Substitutions in a minibinder against a Prevotellaceae DUF3791 domain-containing protein

The target, a DUF3791 domain-containing protein from Prevotellaceae: MEKRHLEKLIRLPLDELKLAFAASCVEGIARKTGKHYSEVYERMSKVGAIENYILKNYDTLHTESNEYVLEDVEEYIQNRERSATC

The starting binder, a 77-residue minibinder: MSEDELTPEQKRILEKAMKEKYGKPYEEYTFNEIFNIVKNPGYFVDELSKYMDEDEIVEIFKKLIPQLRKEIKEILS

The two are predicted to dock like this:
């Protein structure tokens, strides 16, 4: 009984969970690529990856494995970057 | 003095509770590892309950959540 009460007291709001998930993607890509997360964030911001992909598709993405999500987000970034250079 | 930081004792208890999952000092936890603790508190509350009472668990989460929020701002800036 008390554990369910505790969970409600310490649970993050959905909006913050979404932002934490986006931050997890930035940090995860930084760790995978050996870059600082500020550089990764700048790269992702240039193509709108956070607002237009990660947050928009949160309901689907947050249920997937971390490895799948990071690969999927990286693919999105690369595709957008190729389109931008044209 | 930062009231939002885990005390050395709180770190030791958290590390003990998370030994099987992470097996490392709290200072080495990644953002995703702290996020995993906070995002699904039911599982981690069960694990922490082996080592601490409910009030102690709440105090730890009250410090983890602001730390997570600070890191979110740093990463997304």
């Amino acid at each position: 009984m008390e554990k369910r009460h505790l969970e409600k007291l310490i649970r993050l709001p959905l909006d913050e969970l979404k932002l934490a998930f986006a931050a997890s993607c930035v940090e995860g890509i930084a760790r995978k690529t050996g870059k600082h997360y500020s550089e990764v964030y700048e790269r992702m911001s240039k193509v709108g990856a956070i607002e237009n992909y990660i947050l928009k598709n949160y309901d689907t993405l947050h249920t997937e494995s971390n490895e799948y999500v990071l690969e999927d987000v990286e693919e999105y970034i690369q595709n957008r970057e190729r389109s931008a250079t044209c | 003095m930062s009231e939002d930081e885990l005390t050395p004792e709180q770190k030791r208890i958290l590390e003990k509770a998370m030994k099987e999952k992470y097996g490392k000092p709290y200072e080495e936890y990644t953002f995703n590892e702290i996020f995993n603790i906070v995002k699904n508190p039911g599982y981690f509350v069960d694990e922490l309950s082996k080592y601490m009472d409910e009030d102690e668990i709440v105090e730890i989460f009250k410090k983890l959540i602001p730390q997570l929020r600070k890191e979110i701002k740093e990463i997304l800036s």

The site is largely helical. It runs from the target's N-terminal residues, including Glu2, Lys3, Leu6 and Ile10, past Leu12 in a loop, and along a helical face bearing Leu19, Ala20, Ala23 and Ser24, with Tyr37 and Tyr41 alongside. The binder meets it mainly with its second, third and fourth helices. All structures and binding effects described here are computed, not measured. Each variant is compared with the reference, the best design up to that point, and every substitution is in the binder.

Variant 1. Swapping in Glu54→His is predicted to leave the binder a stronger binder of the target. Glu54, on the fourth helix, lies against target Leu6 and close to the like charge of target Glu2. Histidine keeps the Leu6 contact, reaches target Met1 and Lys3, and hydrogen bonds to the Met1 backbone. Trading a repulsion for a hydrogen bond plausibly accounts for the gain. This variant becomes the reference.

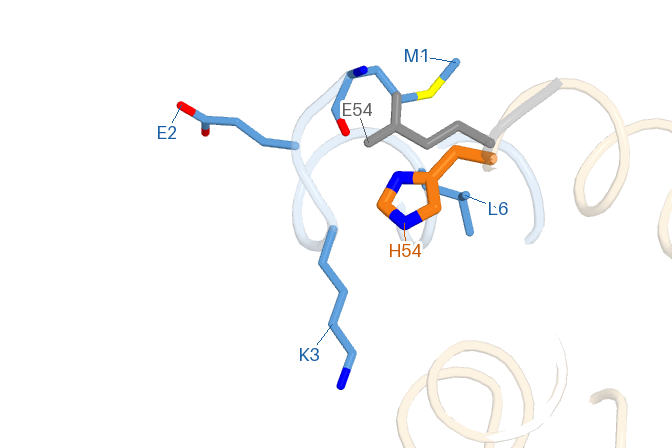
Glu54→His near target Met1, Glu2, Lys3 and Leu6, with the old side chain gray, the new one orange and target residues blue. These views use one predicted model apiece and draw its polar contacts as dashes; the text goes by what most predictions agree on, which may be fewer bonds.

Variant 2. For predicted binding to the target, Val58→Glu is beneficial. Val58, a turn along from His54, touches only target Leu6, whereas the longer glutamate also lies against target Met1. No salt bridge appears, so reach may matter more than charge. The reference now carries both His54 and Glu58.

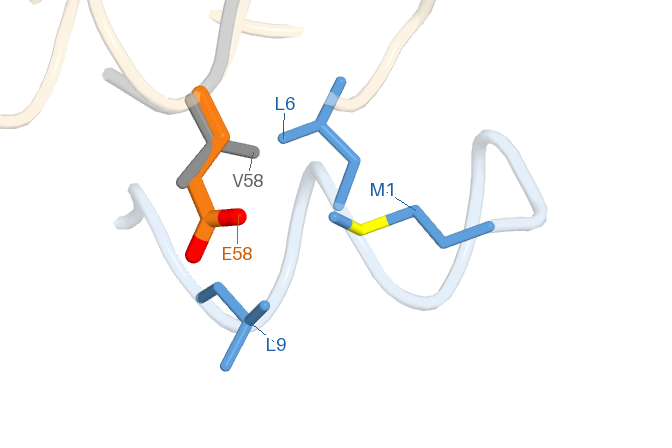
Val58→Glu with target Met1, Leu6 and Leu9.

Variant 3. With Asp46→His, the modelled affinity falls below that of the reference. Asp46, on the third helix, forms a salt bridge with target Lys3, while histidine finds no lasting partner. Binder Val45 also loses Lys3, His54 loses its hydrogen bond to Met1, and Ile65 loses Leu12. The salt bridge may help hold the target's N-terminus in place for neighboring contacts. Asp46 stays.

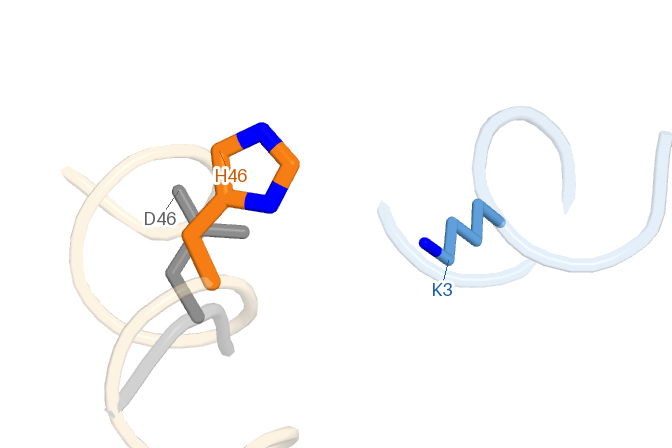
Asp46→His with target Lys3.

Variant 4. Swap in Gly42→Glu and the design is expected to end up a weaker binder. Gly42, on the third helix, only grazes target Lys3 and Glu7. Glutamate gains a salt bridge with target Arg11 but sits against Glu7, and binder Asp46 now lies near Glu7 too. The clustered negative charges appear to cost more than the bridge returns, and glycine is kept.

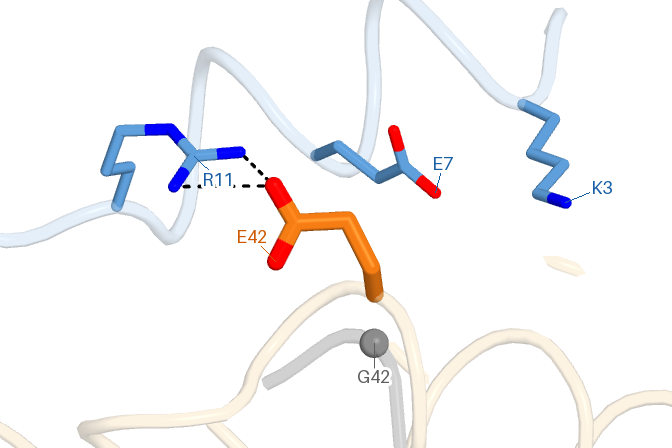
Gly42→Glu with target Lys3, Glu7 and Arg11.

Variant 5. His54→Asp, when placed in the reference, shifts predicted binding sharply for the worse. In the reference, His54 hydrogen bonds to the backbone of target Met1 and Lys3 and rests against Lys3 and Leu6. Aspartate retains only Leu6, and binder Val45 and Asp46 both lose their hold on Lys3. Both acids tried here fare worse than histidine, which suggests that this position needs a side chain able to donate hydrogen bonds to the target's backbone. His54 stays.

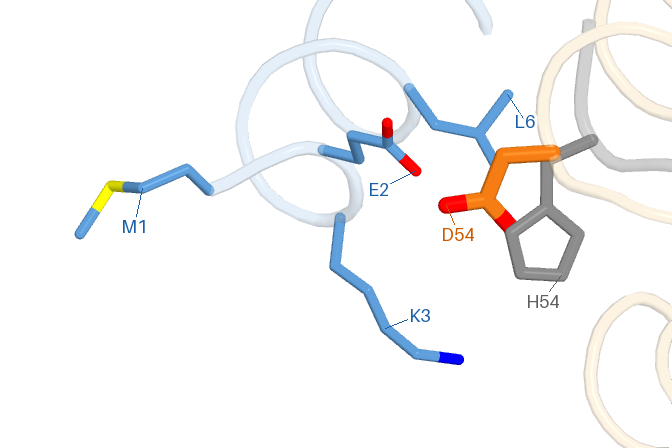
His54→Asp with target Met1, Glu2, Lys3 and Leu6.

Variant 6. Swapping in Leu76→Asn is predicted to leave a much weaker binder. Leu76, near the end of the fourth helix, nestles among target Leu19, Ala23 and Tyr41, and a backbone hydrogen bond links it to Tyr41. The variant yields no reliable bound structure, so its contacts cannot be read. A short polar amide is probably a poor match for this hydrophobic patch, and the reference is unchanged.

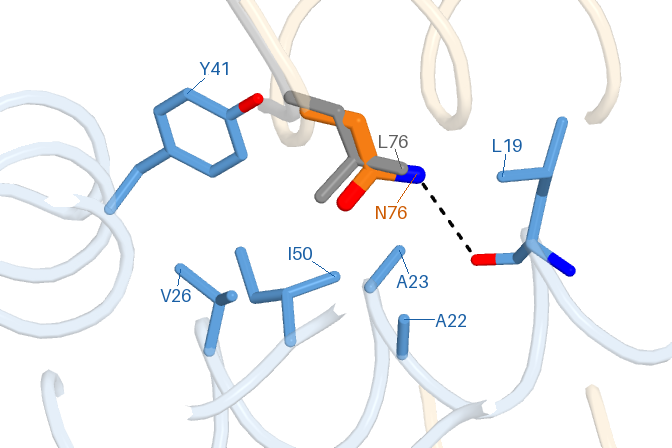
Leu76→Asn with target Leu19, Ala22, Ala23, Val26, Tyr41 and Ile50.

Variant 7. For computed binding, Asn32→Trp is detrimental. In the reference, Asn32 on the second helix only brushes target Ser24, Glu27 and Arg31. Tryptophan spreads over target Phe21, Ser24, Ser65 and Asn66. Binder Phe35 gains Tyr58 and His62, and Phe31 gains a backbone hydrogen bond with Glu27, but Ile65 loses Leu12. The bulky ring may shift the binder's seating, though the contacts do not clearly explain the loss. Asn32 is kept.

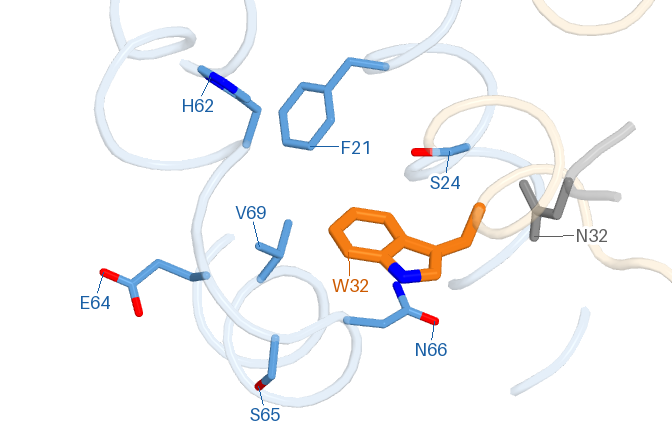
Asn32→Trp with target Phe21, Ser24, Ser65 and Asn66 among the surrounding residues.

Variant 8. Consider Asn32→Gly: relative to the reference, predicted affinity is greatly lowered. Glycine retains only a faint contact with target Glu27. So small a change in contacts does not account for the drop, and glycine may instead loosen the binder's second helix. The substitution is dropped.

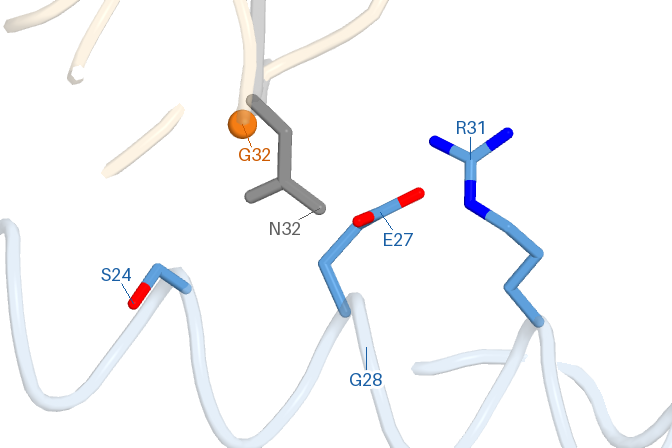
Asn32→Gly with target Ser24, Glu27, Gly28 and Arg31.

Variant 9. Swap in Leu68→Ile and the design is expected to bind about as well as the reference. Leu68, on the fourth helix, just reaches target Leu12, and isoleucine lightly touches both Leu12 and Ala20. Binder Asn32 settles against Ser24 and Phe35 against Leu17, with no clear benefit. Either aliphatic side chain seems to serve, and the reference keeps leucine.

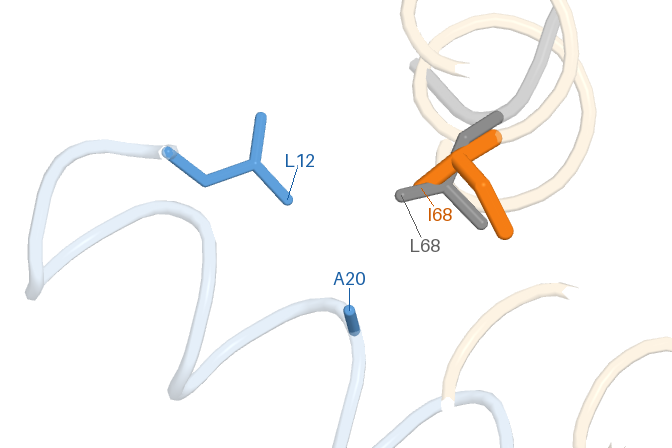
Leu68→Ile with target Leu12 and Ala20.

Variant 10. Asn32→Arg, when placed in the reference, shifts modelled binding very unfavorably. Where asparagine makes only glancing contacts, arginine lies against target Ser24 and Asn66 and hydrogen bonds to both, including the Ser24 backbone. These added bonds leave the result unexplained. With tryptophan, glycine and arginine all falling short, a modest polar side chain seems the best fit, and Asn32 stays.

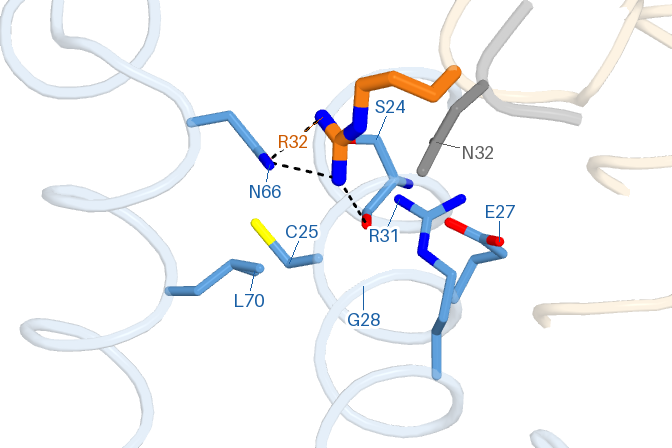
Asn32→Arg with target Ser24, Glu27, Arg31 and Asn66 among the surrounding residues.

Variant 11. Swapping in Glu74→Lys is predicted to leave a far weaker binder. Glu74, late in the fourth helix, skims target Tyr37, and lysine lies more fully against that ring. This does not explain the loss. The charge reversal might upset the binder's own lysine-rich helix, but that is conjecture. Glu74 is kept.

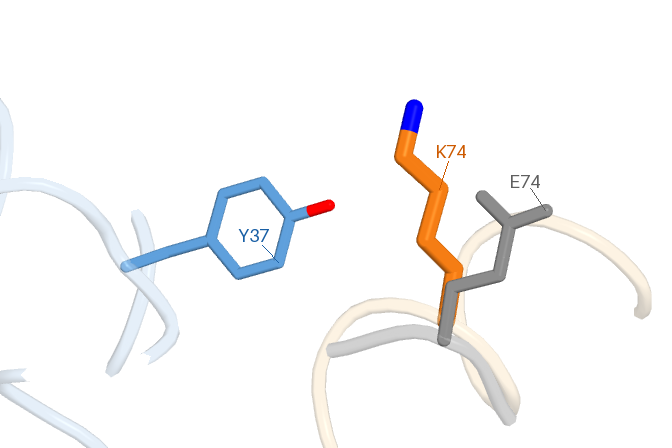
Glu74→Lys with target Tyr37.

Variant 12. For predicted binding, Leu76→Trp is strongly detrimental. Tryptophan keeps target Ala23 and Tyr41 and extends to Ala22, Val26 and Ile50, but gives up Leu19 and the backbone hydrogen bond with Tyr41. Further away, binder Asn32, Lys39 and His54 pick up contacts with target Asn66, His62 and Met1, respectively. Taken with the asparagine result, this suggests that the patch needs a hydrophobic side chain of about leucine's size. Leu76 stays.

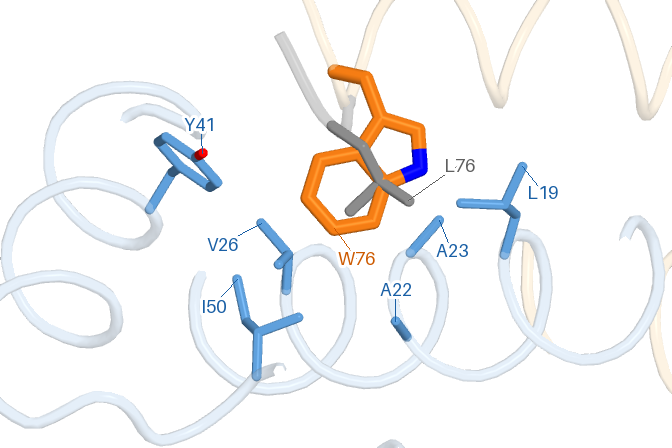
Leu76→Trp with target Leu19, Ala22, Ala23, Val26, Tyr41 and Ile50.

Variant 13. Consider Phe35→Arg: computed affinity drops far below that of the reference. Phe35, on the second helix, covers target Ala20, Phe21 and Ser24, and arginine touches the same residues. The difference is therefore likely chemical, as a flat nonpolar ring gives way to a charge that finds no partner on a mostly hydrophobic surface. Phe35 is retained.

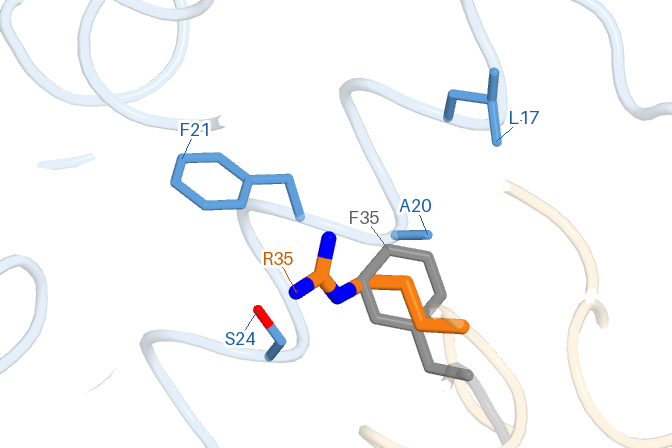
Phe35→Arg with target Leu17, Ala20, Phe21 and Ser24.

Variant 14. Swap in Ile65→Pro and the design is expected to end up a much weaker binder. Ile65, in the middle of the fourth helix, spans target Ile10 and Leu12. With proline, no dependable binding arrangement emerges. Proline lacks the amide hydrogen that a helix needs, so it may distort the helix bearing much of the interface. The reference keeps Ile65.

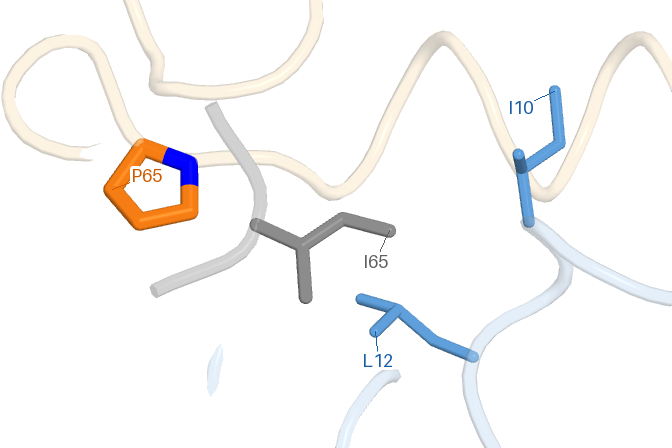
Ile65→Pro, with the variant overlaid on the reference's pose, beside target Ile10 and Leu12.

Variant 15. Ile75→Leu, when placed in the reference, shifts predicted binding unfavorably. Ile75, on the fourth helix, fits against target Ala23, Val26, Glu27 and Tyr37. Leucine loses Val26, although neighboring binder Leu76 gains Ala22. The two isomers are similarly hydrophobic, so isoleucine's branching close to the backbone probably fits this surface better. Ile75 stays.

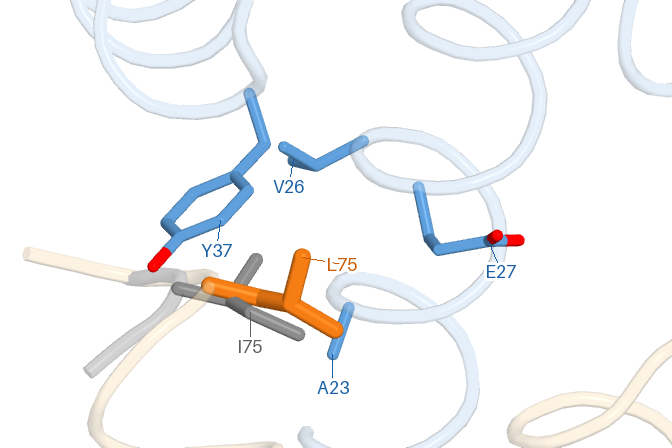
Ile75→Leu with target Ala23, Val26, Glu27 and Tyr37.

Variant 16. Swapping in Phe61→Leu is predicted to leave a far weaker binder. Phe61, on the fourth helix, rests on target Ile10, while leucine touches Leu6 and Leu9 as well. Binder Phe35 gains Leu17, Pro41 gains Glu7, and Glu58 hydrogen bonds to His5, but Val38 and Ile65 both lose Leu12. The smaller side chain may let the binder settle differently, at the expense of its grip on that loop. Phe61 is kept.

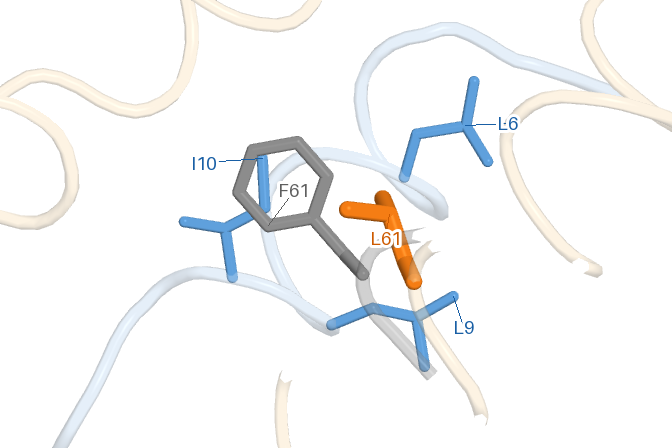
Phe61→Leu with target Leu6, Leu9 and Ile10.

Variant 17. For modelled binding, Leu68→Lys is highly detrimental. Lysine gives up the light contact with target Leu12 and makes no stable replacement. Binder Phe31 loses Ala20 and Glu58 loses Leu6, while new contacts link Phe31 to Glu27, Asn32 to Asn66 and Phe35 to Leu17. Since isoleucine is tolerated, a nonpolar residue here may support the packing behind the interface. Leu68 stays.

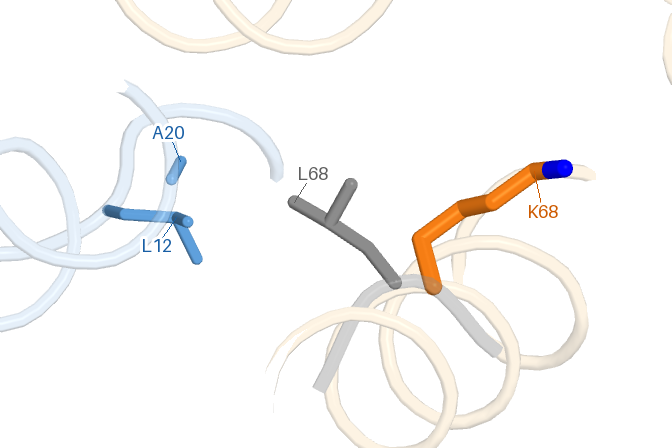
Leu68→Lys with target Leu12 and Ala20.

The best design overall is variant 2, which carries Glu54→His and Val58→Glu. It is predicted to bind far better than the starting binder, and its interface is modelled with confidence.

Its sequence: MSEDELTPEQKRILEKAMKEKYGKPYEEYTFNEIFNIVKNPGYFVDELSKYMDHDEIEEIFKKLIPQLRKEIKEILS

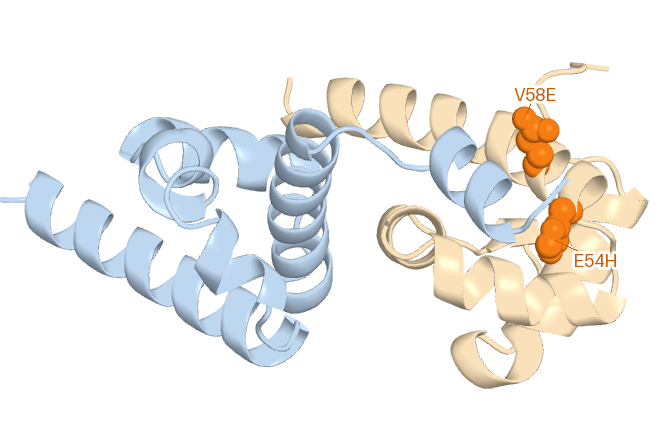
The whole final complex, with the target pale blue, the binder pale orange, and the substituted His54 and Glu58 side chains as orange spheres.

The predictions favor a binder that pairs polar anchoring at the target's N-terminus with closely fitted hydrophobic side chains along the rest of the site. At the N-terminus, they favor His54 to bond with the target backbone, Asp46 to pair with Lys3, and the reach of Glu58 across Met1 and Leu6. Further along, they favor aromatic Phe61 on target Ile10, Ile65 across Ile10 and Leu12, and aromatic Phe35 over Ala20 and Phe21. Ile75 against Val26 and Leu76 between Leu19 and Tyr41 secure the far end. Binder Phe31 and Ile72 on the Ala20 face, and the salt bridge from Arg69 to target Glu16, persist in the model but are untested by substitution.

At the margins, the predictions favor keeping Asn32, Gly42 and Glu74, with leucine or isoleucine at 68. They disfavor acids at 42 or 54, positive charge at 32, 35, 68 or 74, a much larger or polar side chain at 76, and glycine at 32 or proline at 65 within the helices. Extra contacts alone are a poor guide on this target, since several variants that gain them are predicted to bind less well.